# A nanobody against ribosomal protein bS18

A lone tyrosine stands out at this site on small ribosomal subunit protein bS18, sitting in a loop beside a helical face of basic and greasy side chains. Our binder is a nanobody. Nobody measured binding here: every structure and outcome is a computed prediction.

Target: MTNQNQSQTQTTQTVEKVSSRQKKKKRVCSFCVERIYDIDYKDVNRLKKFLTERGKIMPRRTTGNCARHQRQLTRAIKRARILALLPFIVE

Starting nanobody: QVQLVETGGGLVQAGGSLRLSCAASGNLSGIDTMGWFRQAPGKQRELVAAIESSGFTLYADSVKGRFTISRDNTKGSVYLQMNSLKPEDTAVYYCAAMEFGPGLRMTFYWGRGTQVTVSS

Computed backbone of the complex, before any changes:
């Protein structure tokens, strides 16, 4: 039975994009490798490495962080912005 | 729409204490973090303290050990206990409610402010 994989098998010219594992970096959580148990929201230089040019947090796919550290990273960036250690945007 | 009303400001001598209160009303469902900012004449508004819904607190270095932020989640109220006040603490104090959207874009809701004056 065909199922929701249908876009993987088709198709000619119309390219429904299939994510290739070959295009992604191997996922290794650098925080785990460095044995960082808790991410420090005051370590601004480290936090900046996980922001895009527009200031958005890079997704796990891009960072390779484990789920736990990715959640910690998000909280750390929020707190750093509140403390004005990273720029905040007021709408 | 969120409305914030500050009370508790006033004139106090250096070394004294004040307790600020902020009553929040309106649709608070999107508010994650509340706090206090202050602005002295000729200076930019700056964070004093913030408290997350989890209870986690943040303080400006200049007030650590002297000020304590707390919140009553059932009332939507936020408090700032200010001890060991210094003339440098003189400012208008604003209650703030902070809403975070996509990419951690922050939207602020502000009260009208309450004056705190610390005489030497």
């Amino acid at each position: 039975m065909t199922n929701q994989n249908q876009s993987q098998t088709q198709t000619t010219q119309t390219v429904e994009k299939v994510s290739s594992r070959q295009k992604k970096k191997k996922r290794v959580c650098s925080f785990c490798v460095e044995r960082i148990y808790d991410i420090d929201y005051k370590d601004v230089n480290r936090l900046k490495k996980f922001l895009t040019e527009r200031g958005k947090i890079m997704p796990r796919r891009t960072t390779g962080n484990c789920a736990r550290h990715q959640r910690q990273l998000t909280r750390a960036i929020k707190r750093a912005r509140i403390l004005a250690l990273l720029p905040f945007i007021v709408e | 729409q969120v409305q914030l009303v500050e009370t508790g400001g006033g004139l106090v001598q250096a070394g004294g204490s004040l307790r600020l209160s902020c009553a929040a009303s309106g649709n608070l469902s999107g508010i994650d973090t509340m706090g206090w900012f202050r602005q002295a004449p000729g200076k930019q508004r700056e964070l004093v303290a913030a408290i997350e819904s989890s209870g986690f607190t943040l303080y400006a270095d200049s007030v650590k050990g002297r000020f304590t932020i707390s919140r009553d989640n059932t009332k939507g109220s936020v408090y700032l206990q200010m001890n060991s006040l210094k003339p440098e603490d003189t400012a208008v104090y604003y209650c703030a409610a902070m809403e975070f959207g996509p990419g951690l874009r922050m939207t602020f809701y502000w009260g009208r402010g309450t004056q705190v004056t610390v005489s030497s």

Numbering is sequential along each chain, not by an antibody scheme. Initially, the binder's CDR2 loop meets that tyrosine, target Y41, while CDR3 lies against target I57 and the helix from T74 to I82. Each trial mutates the incumbent, the best design so far.

## Trial 1

If I introduce A to W at position 50, F to Y at 56, R to N at 105 and F to V at 108, does predicted binding go down?

Result: Yes, predicted binding drops, and the start remains the incumbent. No reliable pose emerges. Tryptophan may crowd target I82, which alanine only grazes, and asparagine cannot keep the salt bridge to target E91.

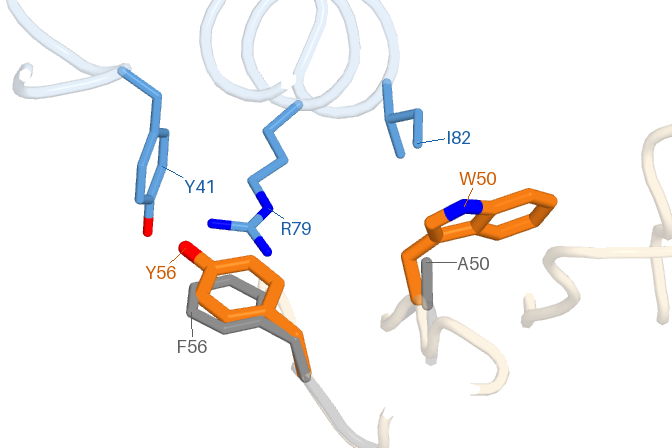
F to Y at 56 and A to W at 50, overlaid on the earlier pose near target Y41, R79 and I82, with old side chains gray, new ones orange and target residues blue. Dashes in these pictures mark polar contacts in a single prediction; the text follows the consensus of the predictions, so the two can differ.

## Trial 2

With F to I at position 56 and F to R at 100, should we expect improvement?

Result: No, expect a steep decline. Placement is uncertain. Binder F56 normally rests on target Y41 and R79, and F100 on K78 and I82. Both rings go, and arginine may be repelled by this basic helix.

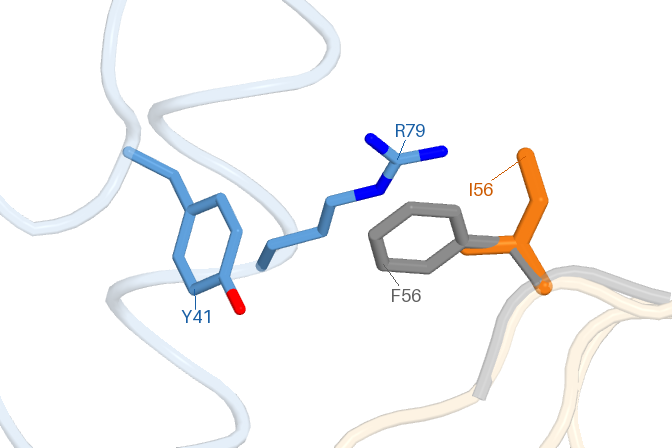
F to I at 56, overlaid on the earlier pose near target Y41 and R79.

## Trial 3

Is E to Q at position 52 with R to V at 105 an upgrade or a downgrade?

Result: A large predicted downgrade. With no dependable pose, we can only infer a cost from removing the charges that pair with target R79 and E91.

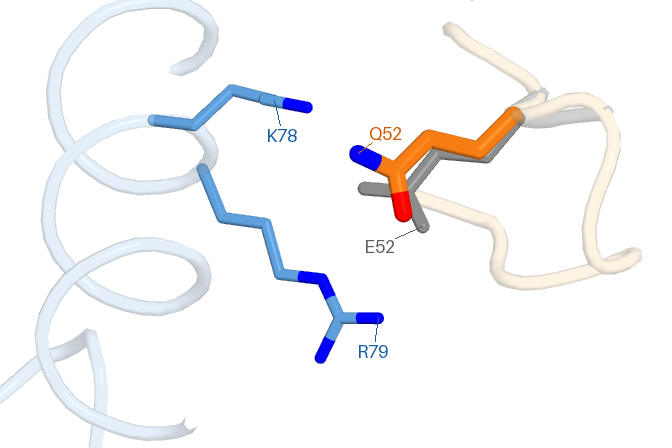
E to Q at 52, overlaid on the earlier pose near target K78 and R79.

## Trial 4

Any penalty from G to D at position 103, R to T at 105, M to P at 106 and F to L at 108?

Result: None predicted, and no bonus, so the incumbent stays. Binder D103 keeps the backbone hydrogen bond to target R81 and adds packing on I89. That may offset the losses: T105 gives up target E91, P106 retains only target F88, and L108 loses steady contact.

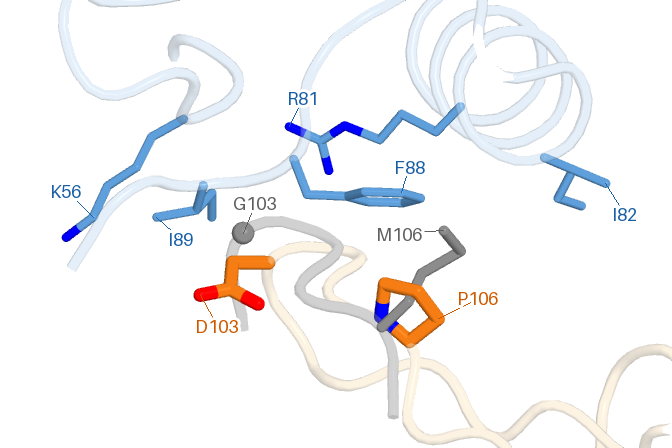
G to D at 103 and M to P at 106, with target K56, R81, I82, F88 and I89.

## Trial 5

Would M to L at position 34, G to D at 103, L to S at 104 and R to D at 105 be expected to raise or lower predicted binding?

Result: Raise it, by prediction, giving a new incumbent. The contacts hardly explain why. Binder S104 keeps target I57 and its backbone bond to R81 but sheds other packing, both aspartates merely brush the target, and L34 makes no steady contact. Perhaps a more negative CDR3 suits this positive protein.

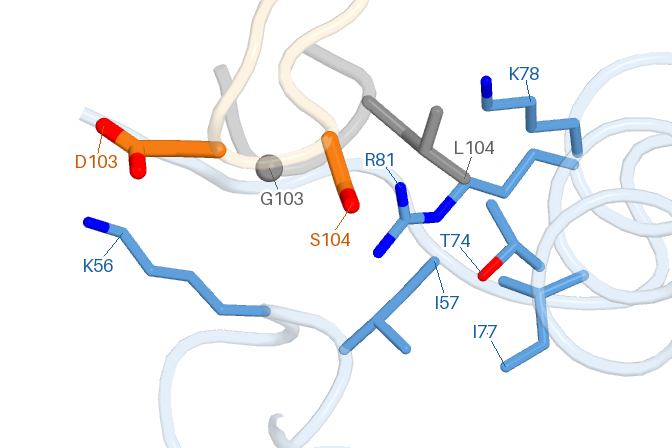
L to S at 104 and G to D at 103, with target K56, I57, T74, I77, K78 and R81.

## Trial 6

Is predicted binding lost with T to A at position 33 and S to L at 104?

Result: No, the model shows a gain, and both mutations carry forward. Leucine again reaches target T74, I77 and K78, plausibly filling space serine leaves empty, while position 33 still just grazes I82. Elsewhere, binder E52, F100 and D103 gain packing on target R79, I82 and K56, respectively.

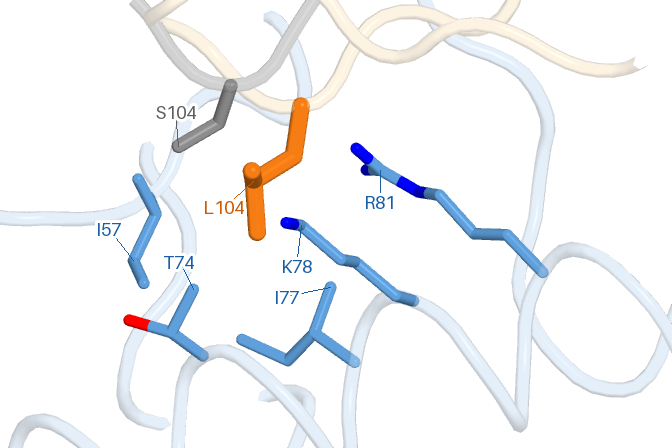
S to L at 104, with target I57, T74, I77, K78 and R81.

## Trial 7

If I introduce E to Q at position 52 and F to L at 56, does modelled binding go down?

Result: Yes, predicted binding drops sharply. No pose is trustworthy. Both original residues touch target R79, so removing the charge and the ring together may leave it poorly held.

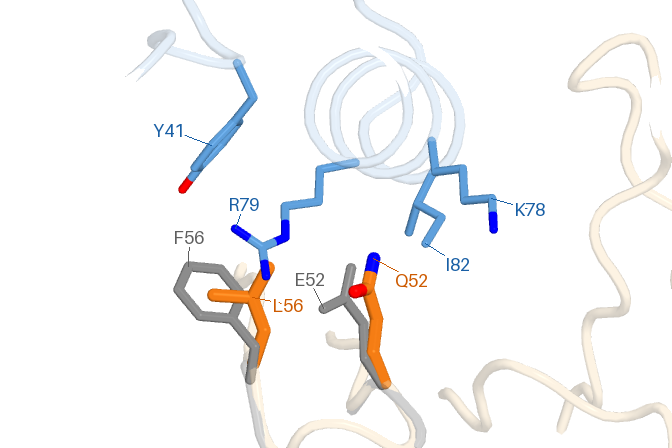
E to Q at 52 and F to L at 56, overlaid on the earlier pose near target Y41, K78, R79 and I82.

## Trial 8

With D to G at position 103 and D to R at 105, should we expect improvement?

Result: No, expect a decline. Glycine forfeits the incumbent's salt bridge to target K56. Arginine trades packing on target I89 for a bridge to E91, apparently too little compensation for a less acidic loop.

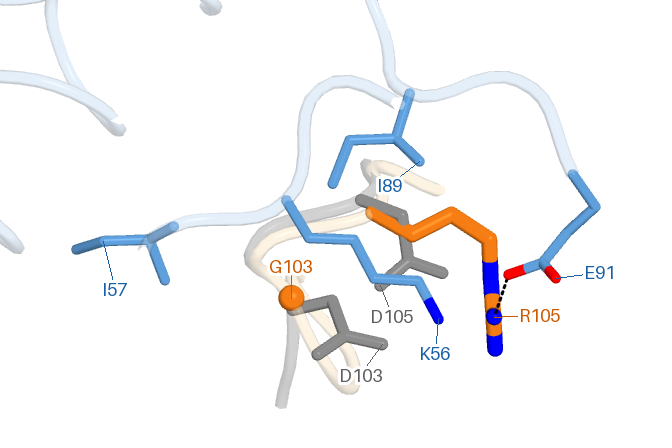
D to G at 103 and D to R at 105, with target K56, I57, I89 and E91.

## Trial 9

Is combining L to D at position 58, Y to T at 59, L to V at 104 and D to S at 105 an upgrade or a downgrade?

Result: A severe downgrade in the model, with no credible pose. Binder L58 normally lies against target Y41, R79, I82 and L83, a largely greasy setting where burying aspartate should be costly. The shorter V104 may also lose reach.

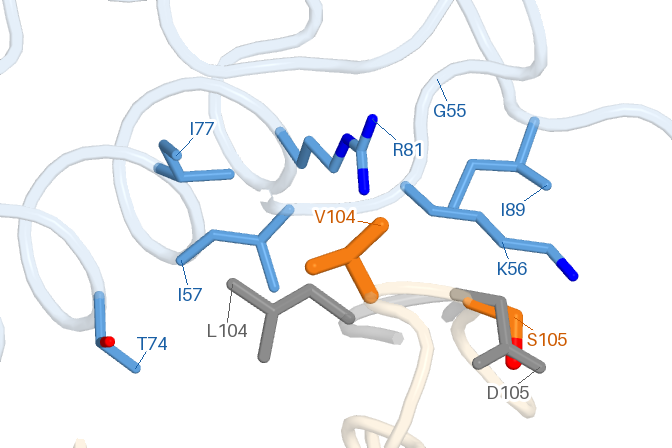
L to V at 104 and D to S at 105, overlaid on the earlier pose near target I57, T74, I77, R81 and I89.

## Trial 10

Any penalty from F to Y at position 56 and L to M at 104?

Result: Yes, a predicted penalty. Tyrosine still rests on target Y41 and R79, while methionine keeps leucine's contacts except target T74. Branched leucine may fit better, though the added hydroxyl could also cost something.

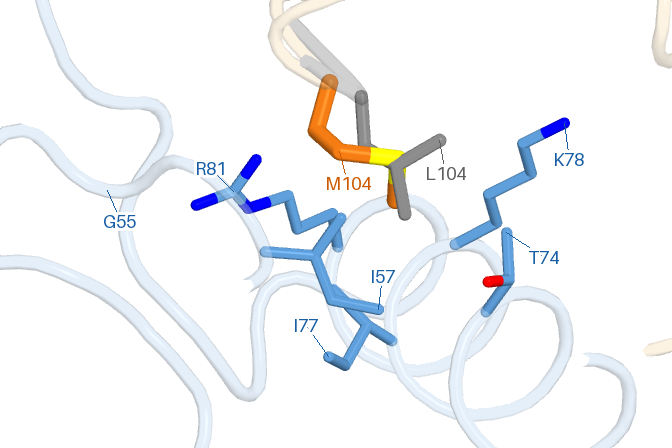
L to M at 104, with target I57, T74, I77, K78 and R81.

## Trial 11

Would F to I at position 56 and Y to Q at 59 raise or lower predicted binding?

Result: Lower it greatly, by prediction. Isoleucine keeps target R79 but loses Y41, whereas position 59 only skims L83 either way. That suggests a flat ring is needed to span tyrosine and arginine.

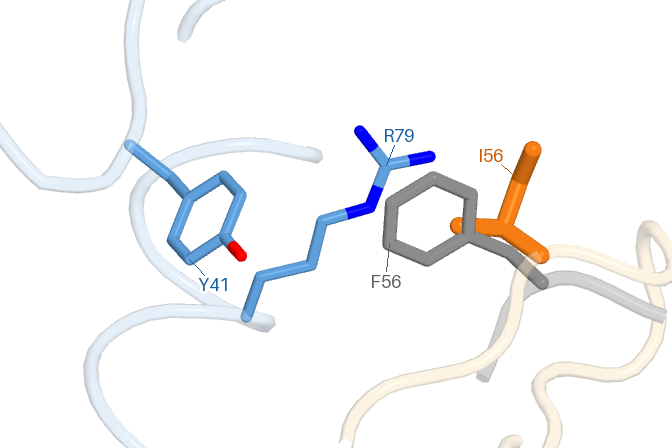
F to I at 56, with target Y41 and R79.

## Trial 12

Is computed binding lost with A to T at position 33 and D to G at 103?

Result: Yes, predicted binding declines. Position 33 stays marginal, but the salt bridge to target K56 disappears, as does binder E52's packing on target R79. Sharing this glycine with trial 8 points toward the missing aspartate.

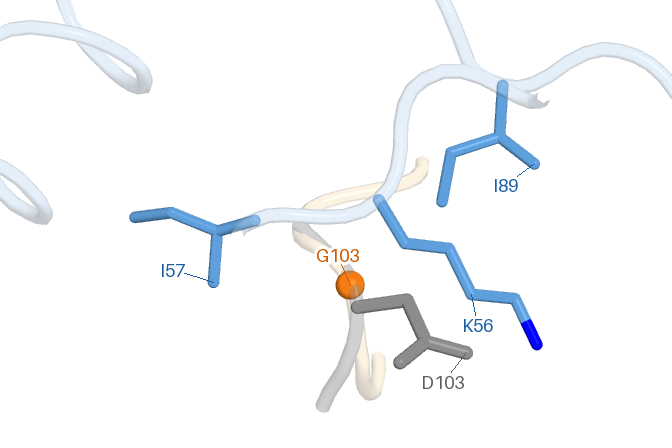
D to G at 103, with target K56, I57 and I89.

## Trial 13

If I introduce D to H at position 32 and L to D at 58, does predicted binding go down?

Result: Yes, steeply in the model. In CDR1, histidine loses the salt bridge to target K78. Binder D58 gains a hydrogen bond to target Y41 but abandons R79 and I82, probably a poor exchange.

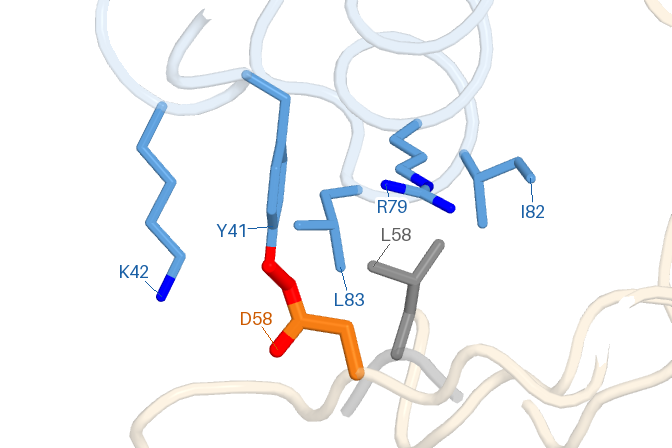
L to D at 58, with target Y41, K42, R79, I82 and L83.

## Trial 14

With E to V at position 52 and F to W at 100, should we expect improvement?

Result: No, expect a major decline. The pose is unresolved. Valine cannot pair with target R79, and tryptophan may be too bulky against K78 and I82.

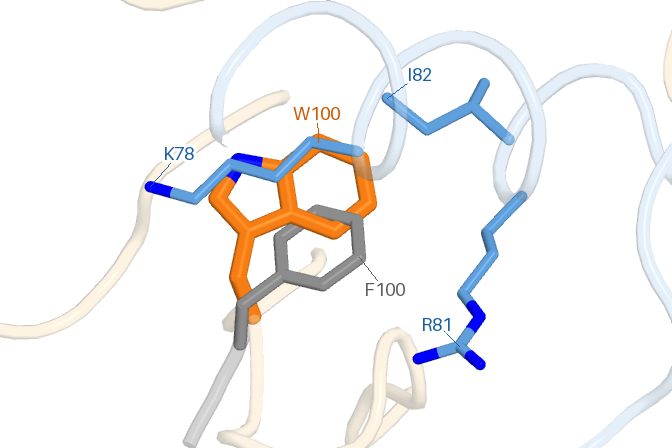
F to W at 100, overlaid on the earlier pose near target K78, R81 and I82.

## Trial 15

Is D to N at position 103 with M to V at 106 an upgrade or a downgrade?

Result: A large computed downgrade. Neutral asparagine loses the bridge to target K56, and valine meets target L85 where methionine met I82. The whole pose shifts, so blame is hard to assign.

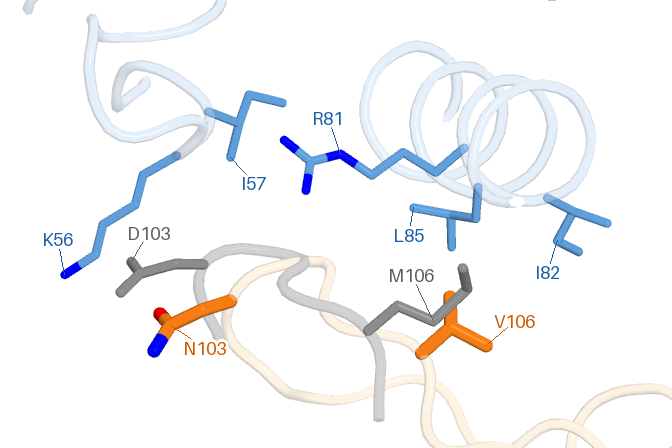
D to N at 103 and M to V at 106, with target K56, I57, R81, I82 and L85.

## Trial 16

Any penalty from D to N at position 32 and F to L at 100?

Result: Yes, a heavy predicted penalty. No convincing pose appears. Both original residues engage target K78, one by charge and one by packing, so these modest swaps may weaken the same anchor.

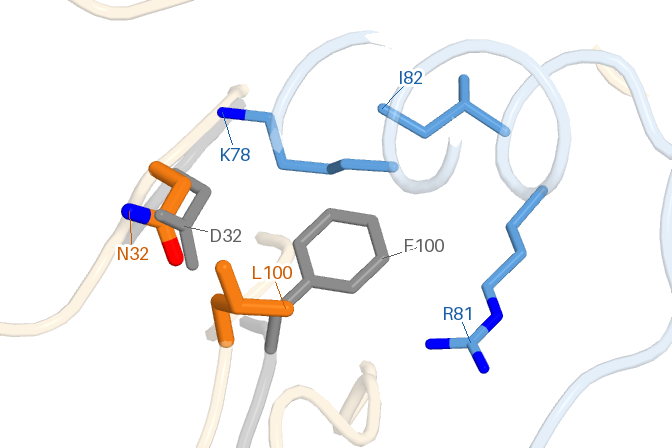
F to L at 100 and D to N at 32, with target K78, R81 and I82.

## Trial 17

Would E to I at position 52 and L to H at 104 raise or lower predicted binding?

Result: Lower it substantially, the model predicts. Placement is again unclear. The acid facing target R79 is gone, and polar histidine may sit badly against I57 and I77.

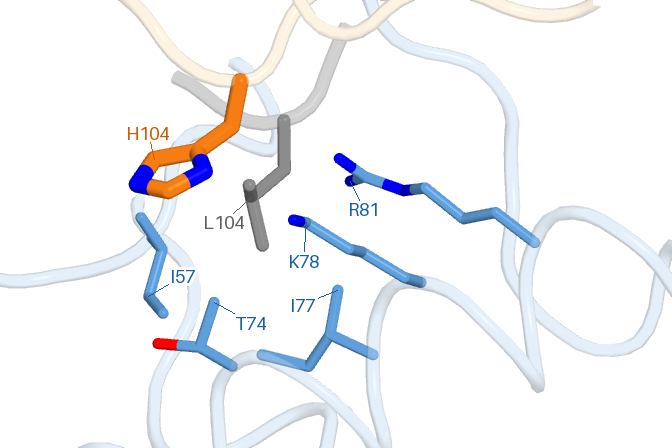
L to H at 104, overlaid on the earlier pose near target I57, T74, I77, K78 and R81.

## Trial 18

Is modelled binding lost with F to N at position 56 and D to Y at 103?

Result: Yes, predicted binding falls a long way, with no settled pose. Presumably asparagine cannot replace the ring against target Y41, nor tyrosine the charge against K56.

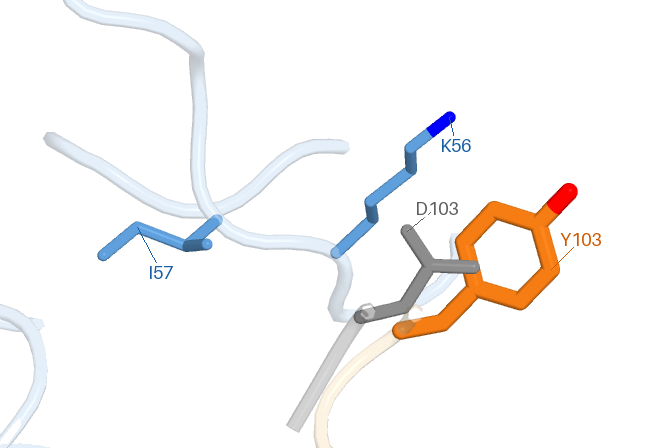
D to Y at 103, with target K56 and I57.

## Trial 19

If I introduce M to V at position 98 and F to L at 108, does computed binding go down?

Result: No, predicted binding goes up, and both mutations are kept. Valine packs on target I82 as methionine does, and neither residue at 108 makes steady contact, so the contacts leave the gain unexplained.

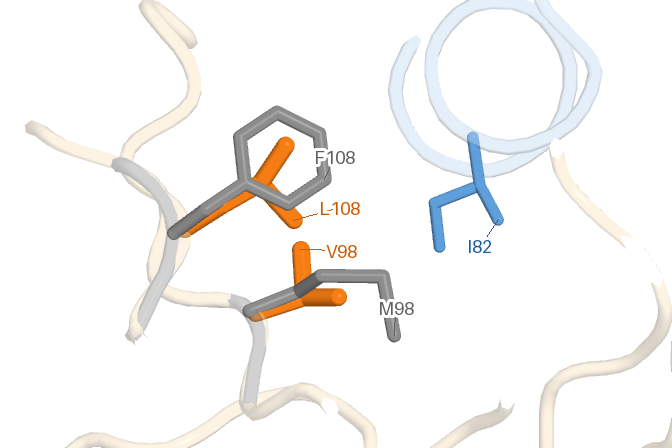
M to V at 98 and F to L at 108, with target I82.

## What the target wants

Trial 19 gives the best design, predicted to be far better than the start, with moderate confidence in its interface. It carries A33, L34, V98, D103, D105 and L108.

Final nanobody: QVQLVETGGGLVQAGGSLRLSCAASGNLSGIDALGWFRQAPGKQRELVAAIESSGFTLYADSVKGRFTISRDNTKGSVYLQMNSLKPEDTAVYYCAAVEFGPDLDMTLYWGRGTQVTVSS

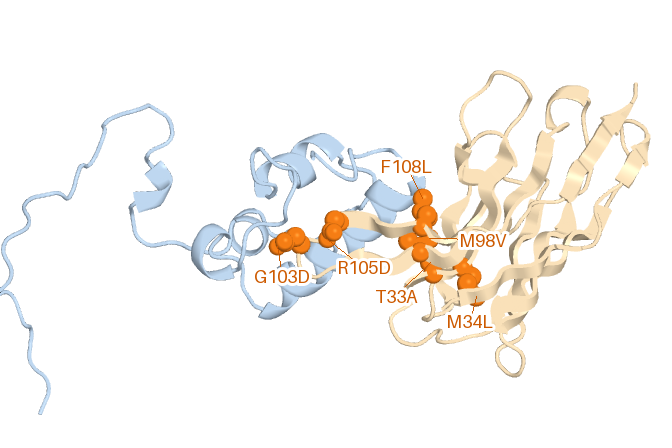
The final complex, target pale blue and binder pale orange, with side chains changed from the start as orange spheres.

Because mutations always come in groups, individual preferences are inferences. The predictions favor acids at binder positions 32, 52 and 103, facing target K78, R79 and K56. Aspartate at 105 also appears acceptable, even without the bridge to target E91.

They also favor well-fitted hydrophobic packing: binder F56 and L58 against target Y41 and R79, L104 against I57 and I77, and L47, V98, F100 and M106 around I82. Binder L104's backbone also hydrogen-bonds to target R81.

The predictions argue against neutralizing those three acids, burying a charge at 58, or replacing the phenylalanines at 56 and 100, even with other aromatic residues.